Fitting an antibody to a surface of mixed charge

A protein surface that mixes acids and bases poses an awkward chemical problem. Burying a charged group costs it the water around it, so a binder has to offer an opposite charge or a hydrogen bond in the right place. The site here, on a polynucleotide kinase PNKP phosphatase domain-containing protein from Alphaproteobacteria, spreads arginines, aspartates and glutamates across helices and loops, with a few nonpolar residues among them. All structures and binding effects described here are computed, and none has been measured.

The target sequence: MFVVFDLDGTLANCEHRLHHIAMPAHGEADWPEQNWDAFYATVHEDTPISPVQACAAALIDTGHRVEIWTGRSDNCRVATQRWLNDHGLGGLPLIMREGGDRTADYRLKRGWITERGKPDLIFEDRASVVAMWREQGIICAQVAPGDF

The starting binder, an antibody Fv: VH: EVQLQQSGPELVQPGASVKISCKTSGYIFTDFNLHWVKQSHGKSLEWIGGIDPDDGDASYKQSFKDKATLTVDKSSSTAYMELNSLTSEDSAVYYCATVRGKYWGQGTLVTVSA VL: DILLTQSPAILSVSPGERVSFSCRASQSVEINLHWFQQRINGSPRLLIEYASTLLSGIPSRFSGSGSGTDFTLTINSVESEDIADYYCQQKFNQPITFGSGTKLEIK

Structure prediction before any mutation:
């Protein structure tokens, strides 16, 4: 099979660094300055989402084609690659958003089908991207946040 | 198969405008930004700007903001670049490129006769 | 703007030789440095993305290395079809910029 994993909210828990980007703590009218440098500075502190990482490891160990497709900017590609290396996923193809590209995640990932081929299965968390995968006829396991 | 087919060469007078087309096929036009690149005689590749074909939002290198205008026609999967107020310094080959630099048009030679 | 300086301007080698192309950035681009080949009368062709990742269909004699500010493209055994101009490109910051190019010639 050809299986694809999203990164943020799927393989890696990034909640601890979300406060650096346009996310007011209490809905205050705080100045909405986004600090992308600070947001990426602690990528190495992301915790693995262990059940999802175990699925990825099992698929790799059984000889499936596994790739990581993420909406993260490639401005943090080095830090992202280091985190993947540290968690046993460093040998996988890593597809990222080009720096400066403001395209919505679902449109980016739809376009990557043209570059990489059509996946058989995708692990994803974001509802708009999950909806796009299912419109493409691709089986999508939505891992979080769920509408359970 | 992804293809980018550009309009043919242009010979123009100084002060005129020219509009170059880039017709795309073999992929979903709105899924990738499309970029324009200038190559002056004798060397350098120079990024002009890029456009999101879904909403027409364009970004430009500062030196081209008053020179180039990028547009798209979604119905024909075609991108356009208009160059205004042409001078001899605008004589170059102009390329369109998409799918993150993997596919390029054949180039359009613009010659501004002095 | 990030300036990319390529050296030398011309490389002249015999078939089967190893050749290296240098690209130096005016500030760190991490690994967001890409290599293009352009044959005479041709369009640019992407060879390597992210400093070292070879695109599908590119011969394995091509390789790339480096990070930060210093990058190298290597052809481990030059063939006659490799006669071309070679450009580095950074996409770390806009504006996207290209190096001045290195011409490869066969003696």

Heavy-chain residues carry the prefix H:, light-chain residues L:, and target residues none. Numbering runs sequentially along each chain and follows no antibody scheme.

In the starting model, acidic residues in the first two heavy-chain loops face R107 and R110, while basic residues in the third face E115. The light chain covers D74, N75, R77 and V78 and reaches across to E98. Each round mutates the running best, which at first is this starting design.

Round 1 combines H:F32Y and H:D54V, and the variant's predicted binding falls far short of the running best. H:F32 rests against G111 and E115, and H:D54 against R107. The mutations add a hydroxyl to the ring and remove a negative charge beside an arginine. The variant has no reliable pose, and either change could be responsible.

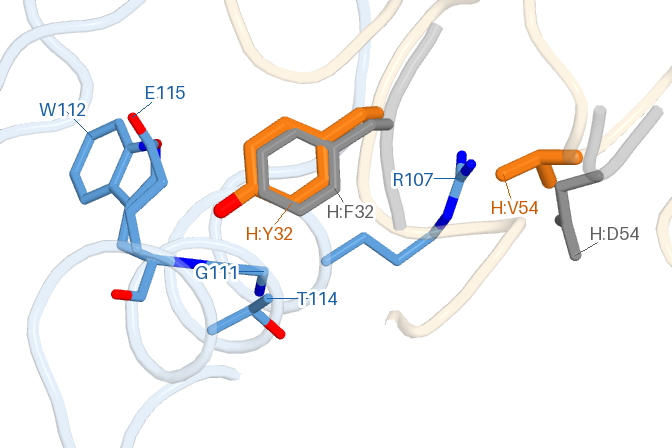
H:F32Y and H:D54V laid onto the earlier design's pose near R107, G111 and E115, with old side chains gray, new ones orange and target residues blue. Only one of the repeated predictions is pictured each time, with dashes for its possible hydrogen bonds; only those that persist from model to model count as bonds in the text.

As a result of H:K102Y in round 2, predicted affinity drops sharply. The lysine lies against E115 and forms a salt bridge with it, a pairing of opposite charges. No convincing complex emerges with tyrosine, probably because a rigid, neutral ring is a poor substitute for a flexible, positive side chain.

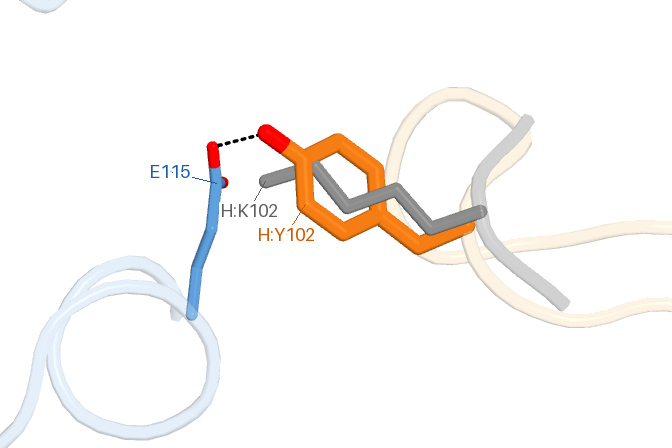
H:K102Y with target residue E115.

Round 3 tries L:F92Y, which the prediction makes about as good at holding the target as before. The phenylalanine sits against N75, and the tyrosine only grazes it. The extra hydroxyl seems to buy nothing, so the phenylalanine stays.

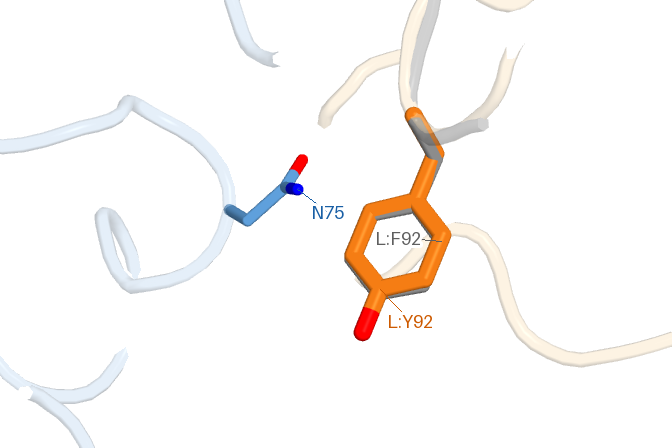
L:F92Y with target residue N75.

Round 4 pairs H:D31F with H:R100H, and the variant greatly underperforms the running best in modelled binding. H:D31 lies against R110 and G111 and forms a salt bridge with R110. H:R100 bridges to E115, touches E98 and hydrogen bonds to the backbone of M96. Phenylalanine has no charge, and histidine is shorter than arginine and mostly neutral. Both salt bridges are plausible casualties, though the new pose is too uncertain to inspect.

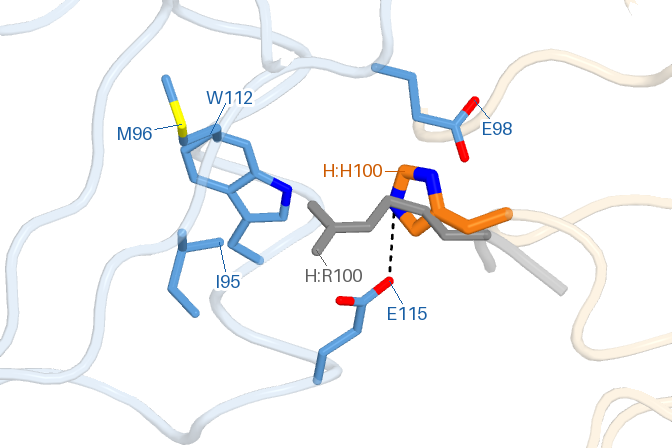
H:R100H with target residues M96, E98 and E115.

With L:E30D in round 5, computed affinity decreases steeply. The glutamate leans on V78, and aspartate keeps its charge while being one methylene shorter. That extra carbon may matter beside a nonpolar valine, but the variant cannot be placed with confidence, and so modest a contact does not explain so large a loss.

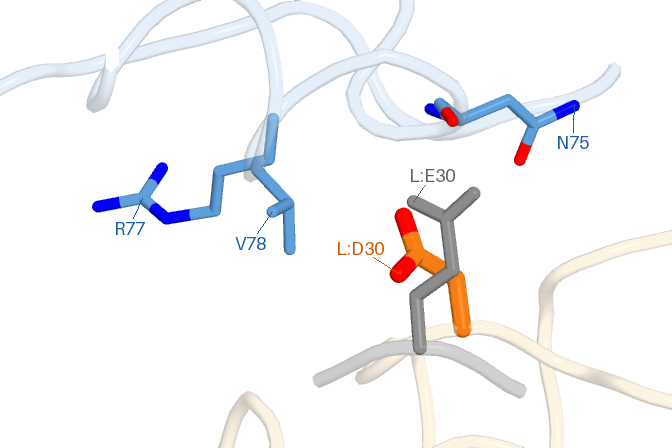
L:E30D with target residues N75, R77 and V78.

Round 6 makes L:K91R, which is predicted to leave the binder much worse at holding the target. The lysine forms a salt bridge with E98. Arginine is also positive, yet it yields no dependable pose. Its broad, flat guanidinium group may not fit where a compact amine does, a reminder that keeping the charge need not keep the interaction.

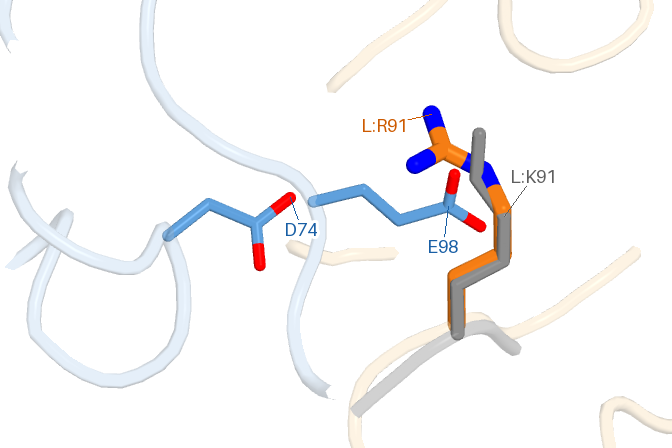
L:K91R with target residues D74 and E98.

In round 7, the H:D31L and H:D54E variant trails the running best by a wide margin in predicted binding. Leucine cannot pair with R110 as H:D31 does, and glutamate lengthens the acid that sits against R107. The model settles on no clear arrangement. Losing the charge is a natural suspect, but the two effects cannot be separated.

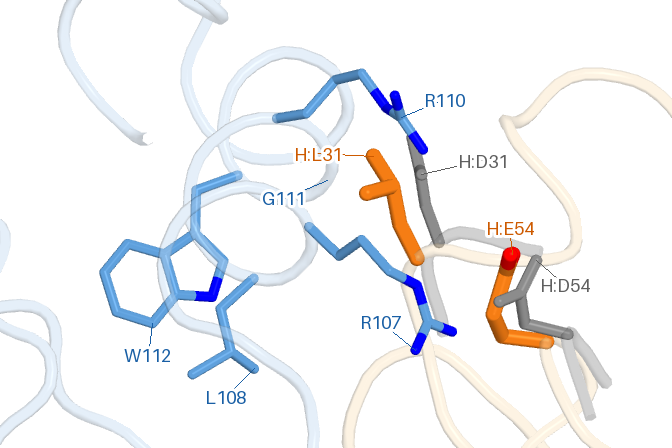
H:D31L and H:D54E laid onto the earlier design's pose near R107, R110 and G111.

Following H:R100Y in round 8, expected affinity falls a long way. This time the arginine that reaches M96, E98 and E115 changes alone, and that is enough to leave the pose unresolved. A bulky, neutral ring appears ill suited to a space flanked by glutamates.

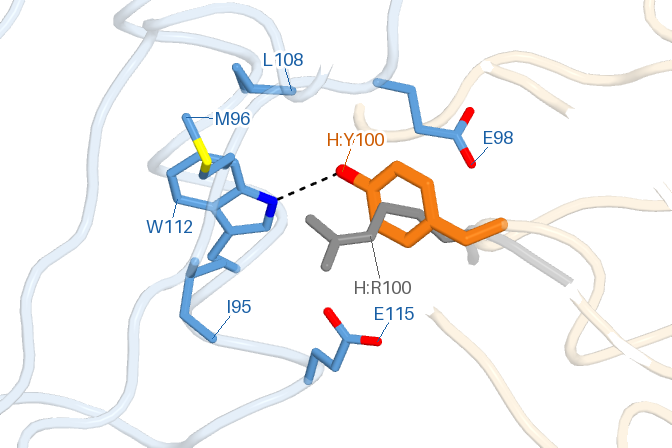
H:R100Y with target residues M96, E98 and E115.

Round 9 brings L:E30L and L:Y50W, which together make the binder far worse at holding the target, according to the prediction. Leucine replaces the glutamate beside V78. Tryptophan replaces a tyrosine that lies against D74 and R77 and hydrogen bonds to D74, so it adds bulk and removes the hydroxyl. No trustworthy pose results, and neither mutation can be singled out.

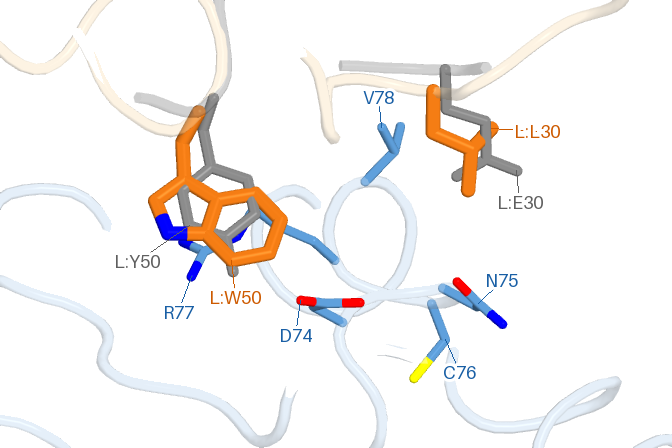
L:Y50W and L:E30L with target residues D74, R77 and V78.

Round 10 tests L:I31V, and the variant outperforms the running best in predicted binding. Valine nestles against R77 and V78 just as isoleucine does, keeping a branched, nonpolar shape with one carbon fewer. The smaller side chain may fit more comfortably, though the unchanged contacts do not reveal why it helps. This variant becomes the running best.

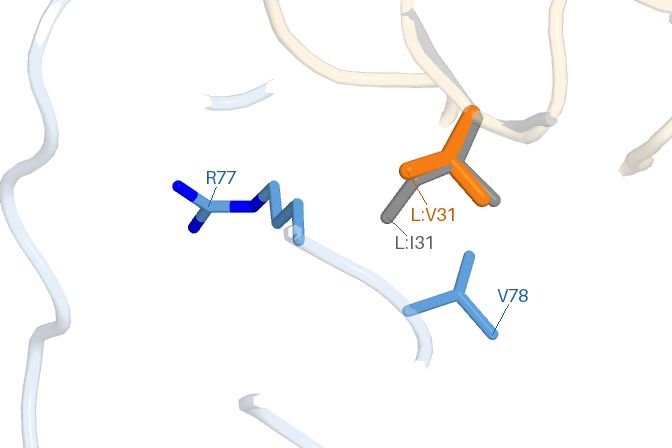
L:I31V with target residues R77 and V78.

As a result of H:D52Y and H:D54N in round 11, modelled affinity decreases greatly. In the running best, both aspartates form salt bridges with R107. The new tyrosine lies against T103 instead, while the asparagine still touches R107 and hydrogen bonds to it without a charge.

The neighbouring loop suffers too. H:T30 loses its backbone hydrogen bond to R107, H:D31 no longer rests on R110, and H:F32 parts from E115. The acidic pair may therefore help seat both loops, although the tyrosine's bulk could also be displacing them.

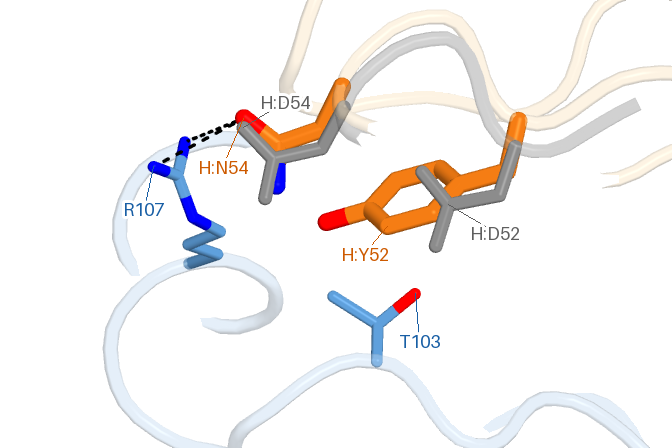
H:D52Y and H:D54N with target residues T103 and R107.

Round 12 joins H:D31G to H:R100L, and the prediction has the binder holding the target much less well. Glycine removes the side chain that pairs with R110, and leucine offers only hydrocarbon where arginine pairs with E115. The variant has no well-defined pose. As in round 4, both charges go at once, so their shares of the loss are unknown.

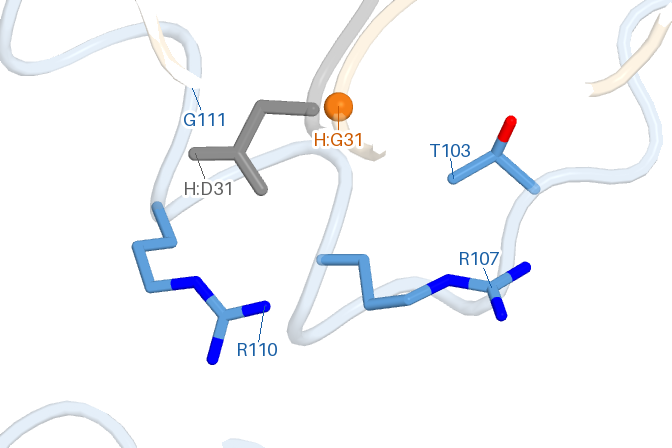
H:D31G with target residues R107, R110 and G111.

Round 13 returns to L:F92Y, now alongside L:V31, and the variant's predicted binding parallels the running best. Here tyrosine rests against N75 much as phenylalanine does. The position again seems indifferent to the hydroxyl, and the mutation is not kept.

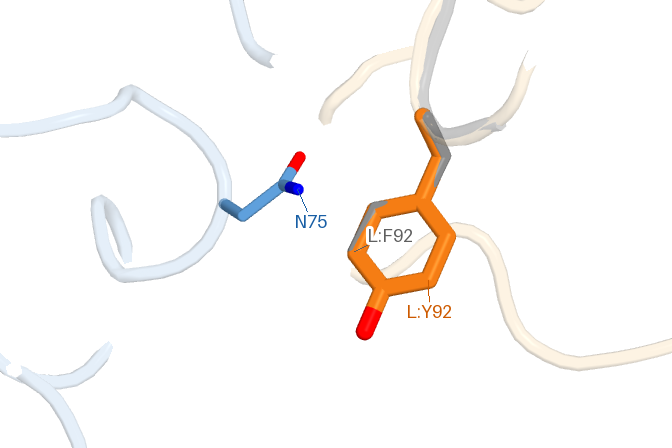
L:F92Y with target residue N75.

With H:D57N and L:Y50K in round 14, computed affinity drops substantially. H:D57 has no consistent target contact in the running best, whereas L:Y50 engages D74 and R77. Lysine could in principle pair with D74, but it gives up the ring and brings a positive charge near R77. That makes it the more obvious suspect, although the pose is unreliable and H:D57N cannot be cleared.

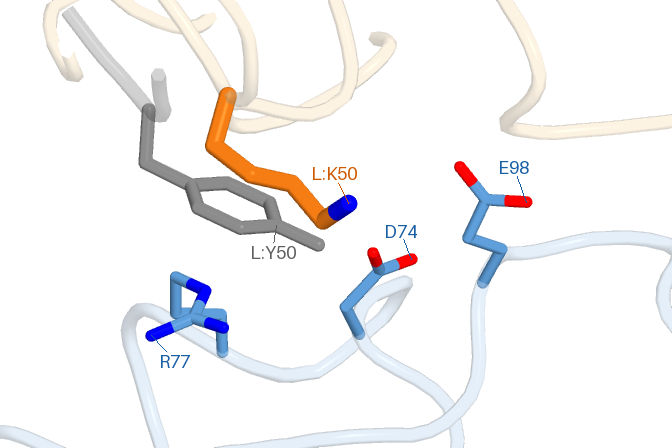
L:Y50K with target residues D74, R77 and E98.

Round 15 tries H:R100N, which is predicted to make the binder worse at holding the target. Asparagine still touches E98, and L:K91 now presses against that glutamate too, but the salt bridge to E115 and the hydrogen bond to the M96 backbone are gone. The loss is milder than with tyrosine in round 8. A small polar residue apparently fits here but lacks arginine's reach and charge.

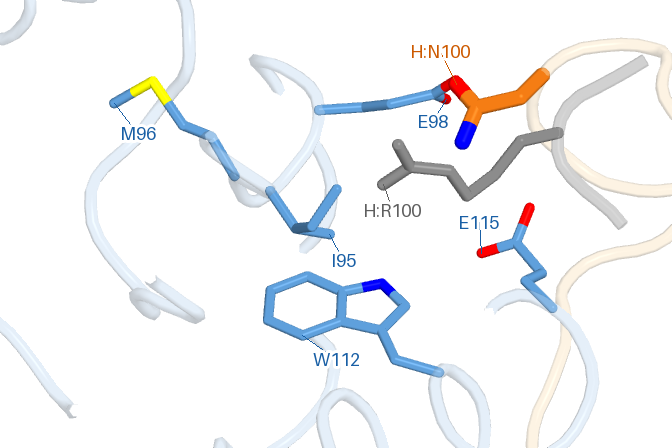
H:R100N with target residues M96, E98 and E115.

Round 16 combines H:F32Y with H:V99T, and the variant's predicted binding surpasses the running best. Each mutation introduces a hydroxyl, and each new residue finds a partner. H:Y32 stays against G111 and hydrogen bonds to its backbone, giving up the contact with E115. H:T99, close to valine in shape, trades resting on E115 for a hydrogen bond to E98.

The surroundings adjust as well. H:D31 gains contact with R107, H:N33 hydrogen bonds to T103, and H:R100 swaps its packing against E98 for a backbone hydrogen bond to it. H:K102 loses its salt bridge with E115, and L:F92 leaves N75. Both mutations are kept, and neither can take the credit alone. Since H:F32Y is accommodated here, H:D54V becomes the likelier culprit in round 1, though the backgrounds differ.

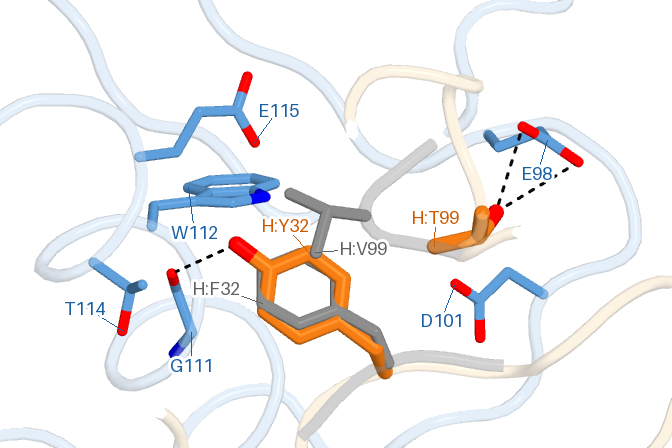
H:F32Y and H:V99T with target residues E98, G111 and E115.

The best design overall carries L:I31V, H:F32Y and H:V99T. Its predicted binding is far better than that of the start, and its interface is modelled with confidence.

Its sequence: VH: EVQLQQSGPELVQPGASVKISCKTSGYIFTDYNLHWVKQSHGKSLEWIGGIDPDDGDASYKQSFKDKATLTVDKSSSTAYMELNSLTSEDSAVYYCATTRGKYWGQGTLVTVSA VL: DILLTQSPAILSVSPGERVSFSCRASQSVEVNLHWFQQRINGSPRLLIEYASTLLSGIPSRFSGSGSGTDFTLTINSVESEDIADYYCQQKFNQPITFGSGTKLEIK

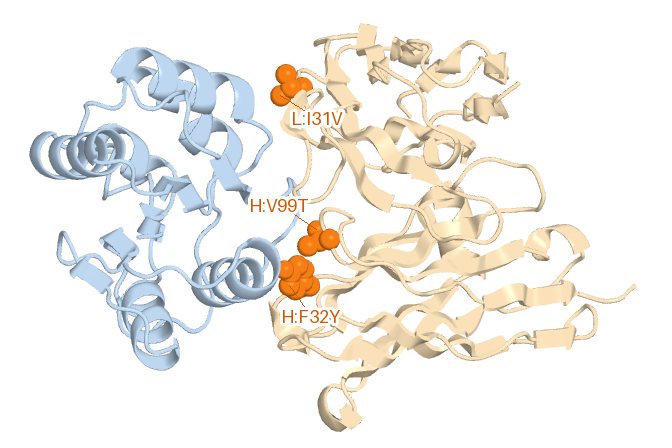
The whole final complex, with the target pale blue, the binder pale orange and side chains that differ from the start as orange spheres.

For this target, the predictions favor a binder that answers each charged patch with its opposite. That means aspartates at H:31 for R110 and at H:52 and H:54 for R107, with H:D57 also reaching R102 in the final model. The glutamates call for arginine at H:100, facing E115, and lysine at L:91, facing E98. Lysine is also preferred at H:102, where it ends up lying against E115 and hydrogen bonding to its backbone.

Around those charges, the models favor neutral hydrogen bonders: tyrosine at H:32 for the G111 backbone together with threonine at H:99 for E98, H:N33 for D101 and T103, and L:N32 and L:Y50 for D74. A compact valine at L:31 suits R77 and V78, while L:92 accepts phenylalanine or tyrosine.

The predictions argue against replacing paired charges with rings or greasy side chains, though much of that evidence comes from double mutants. They also warn against assuming that a swap of like charges is safe, as L:E30D and L:K91R show. What they reward is small adjustments of shape and hydrogen bonding that leave the binder's charged residues in place.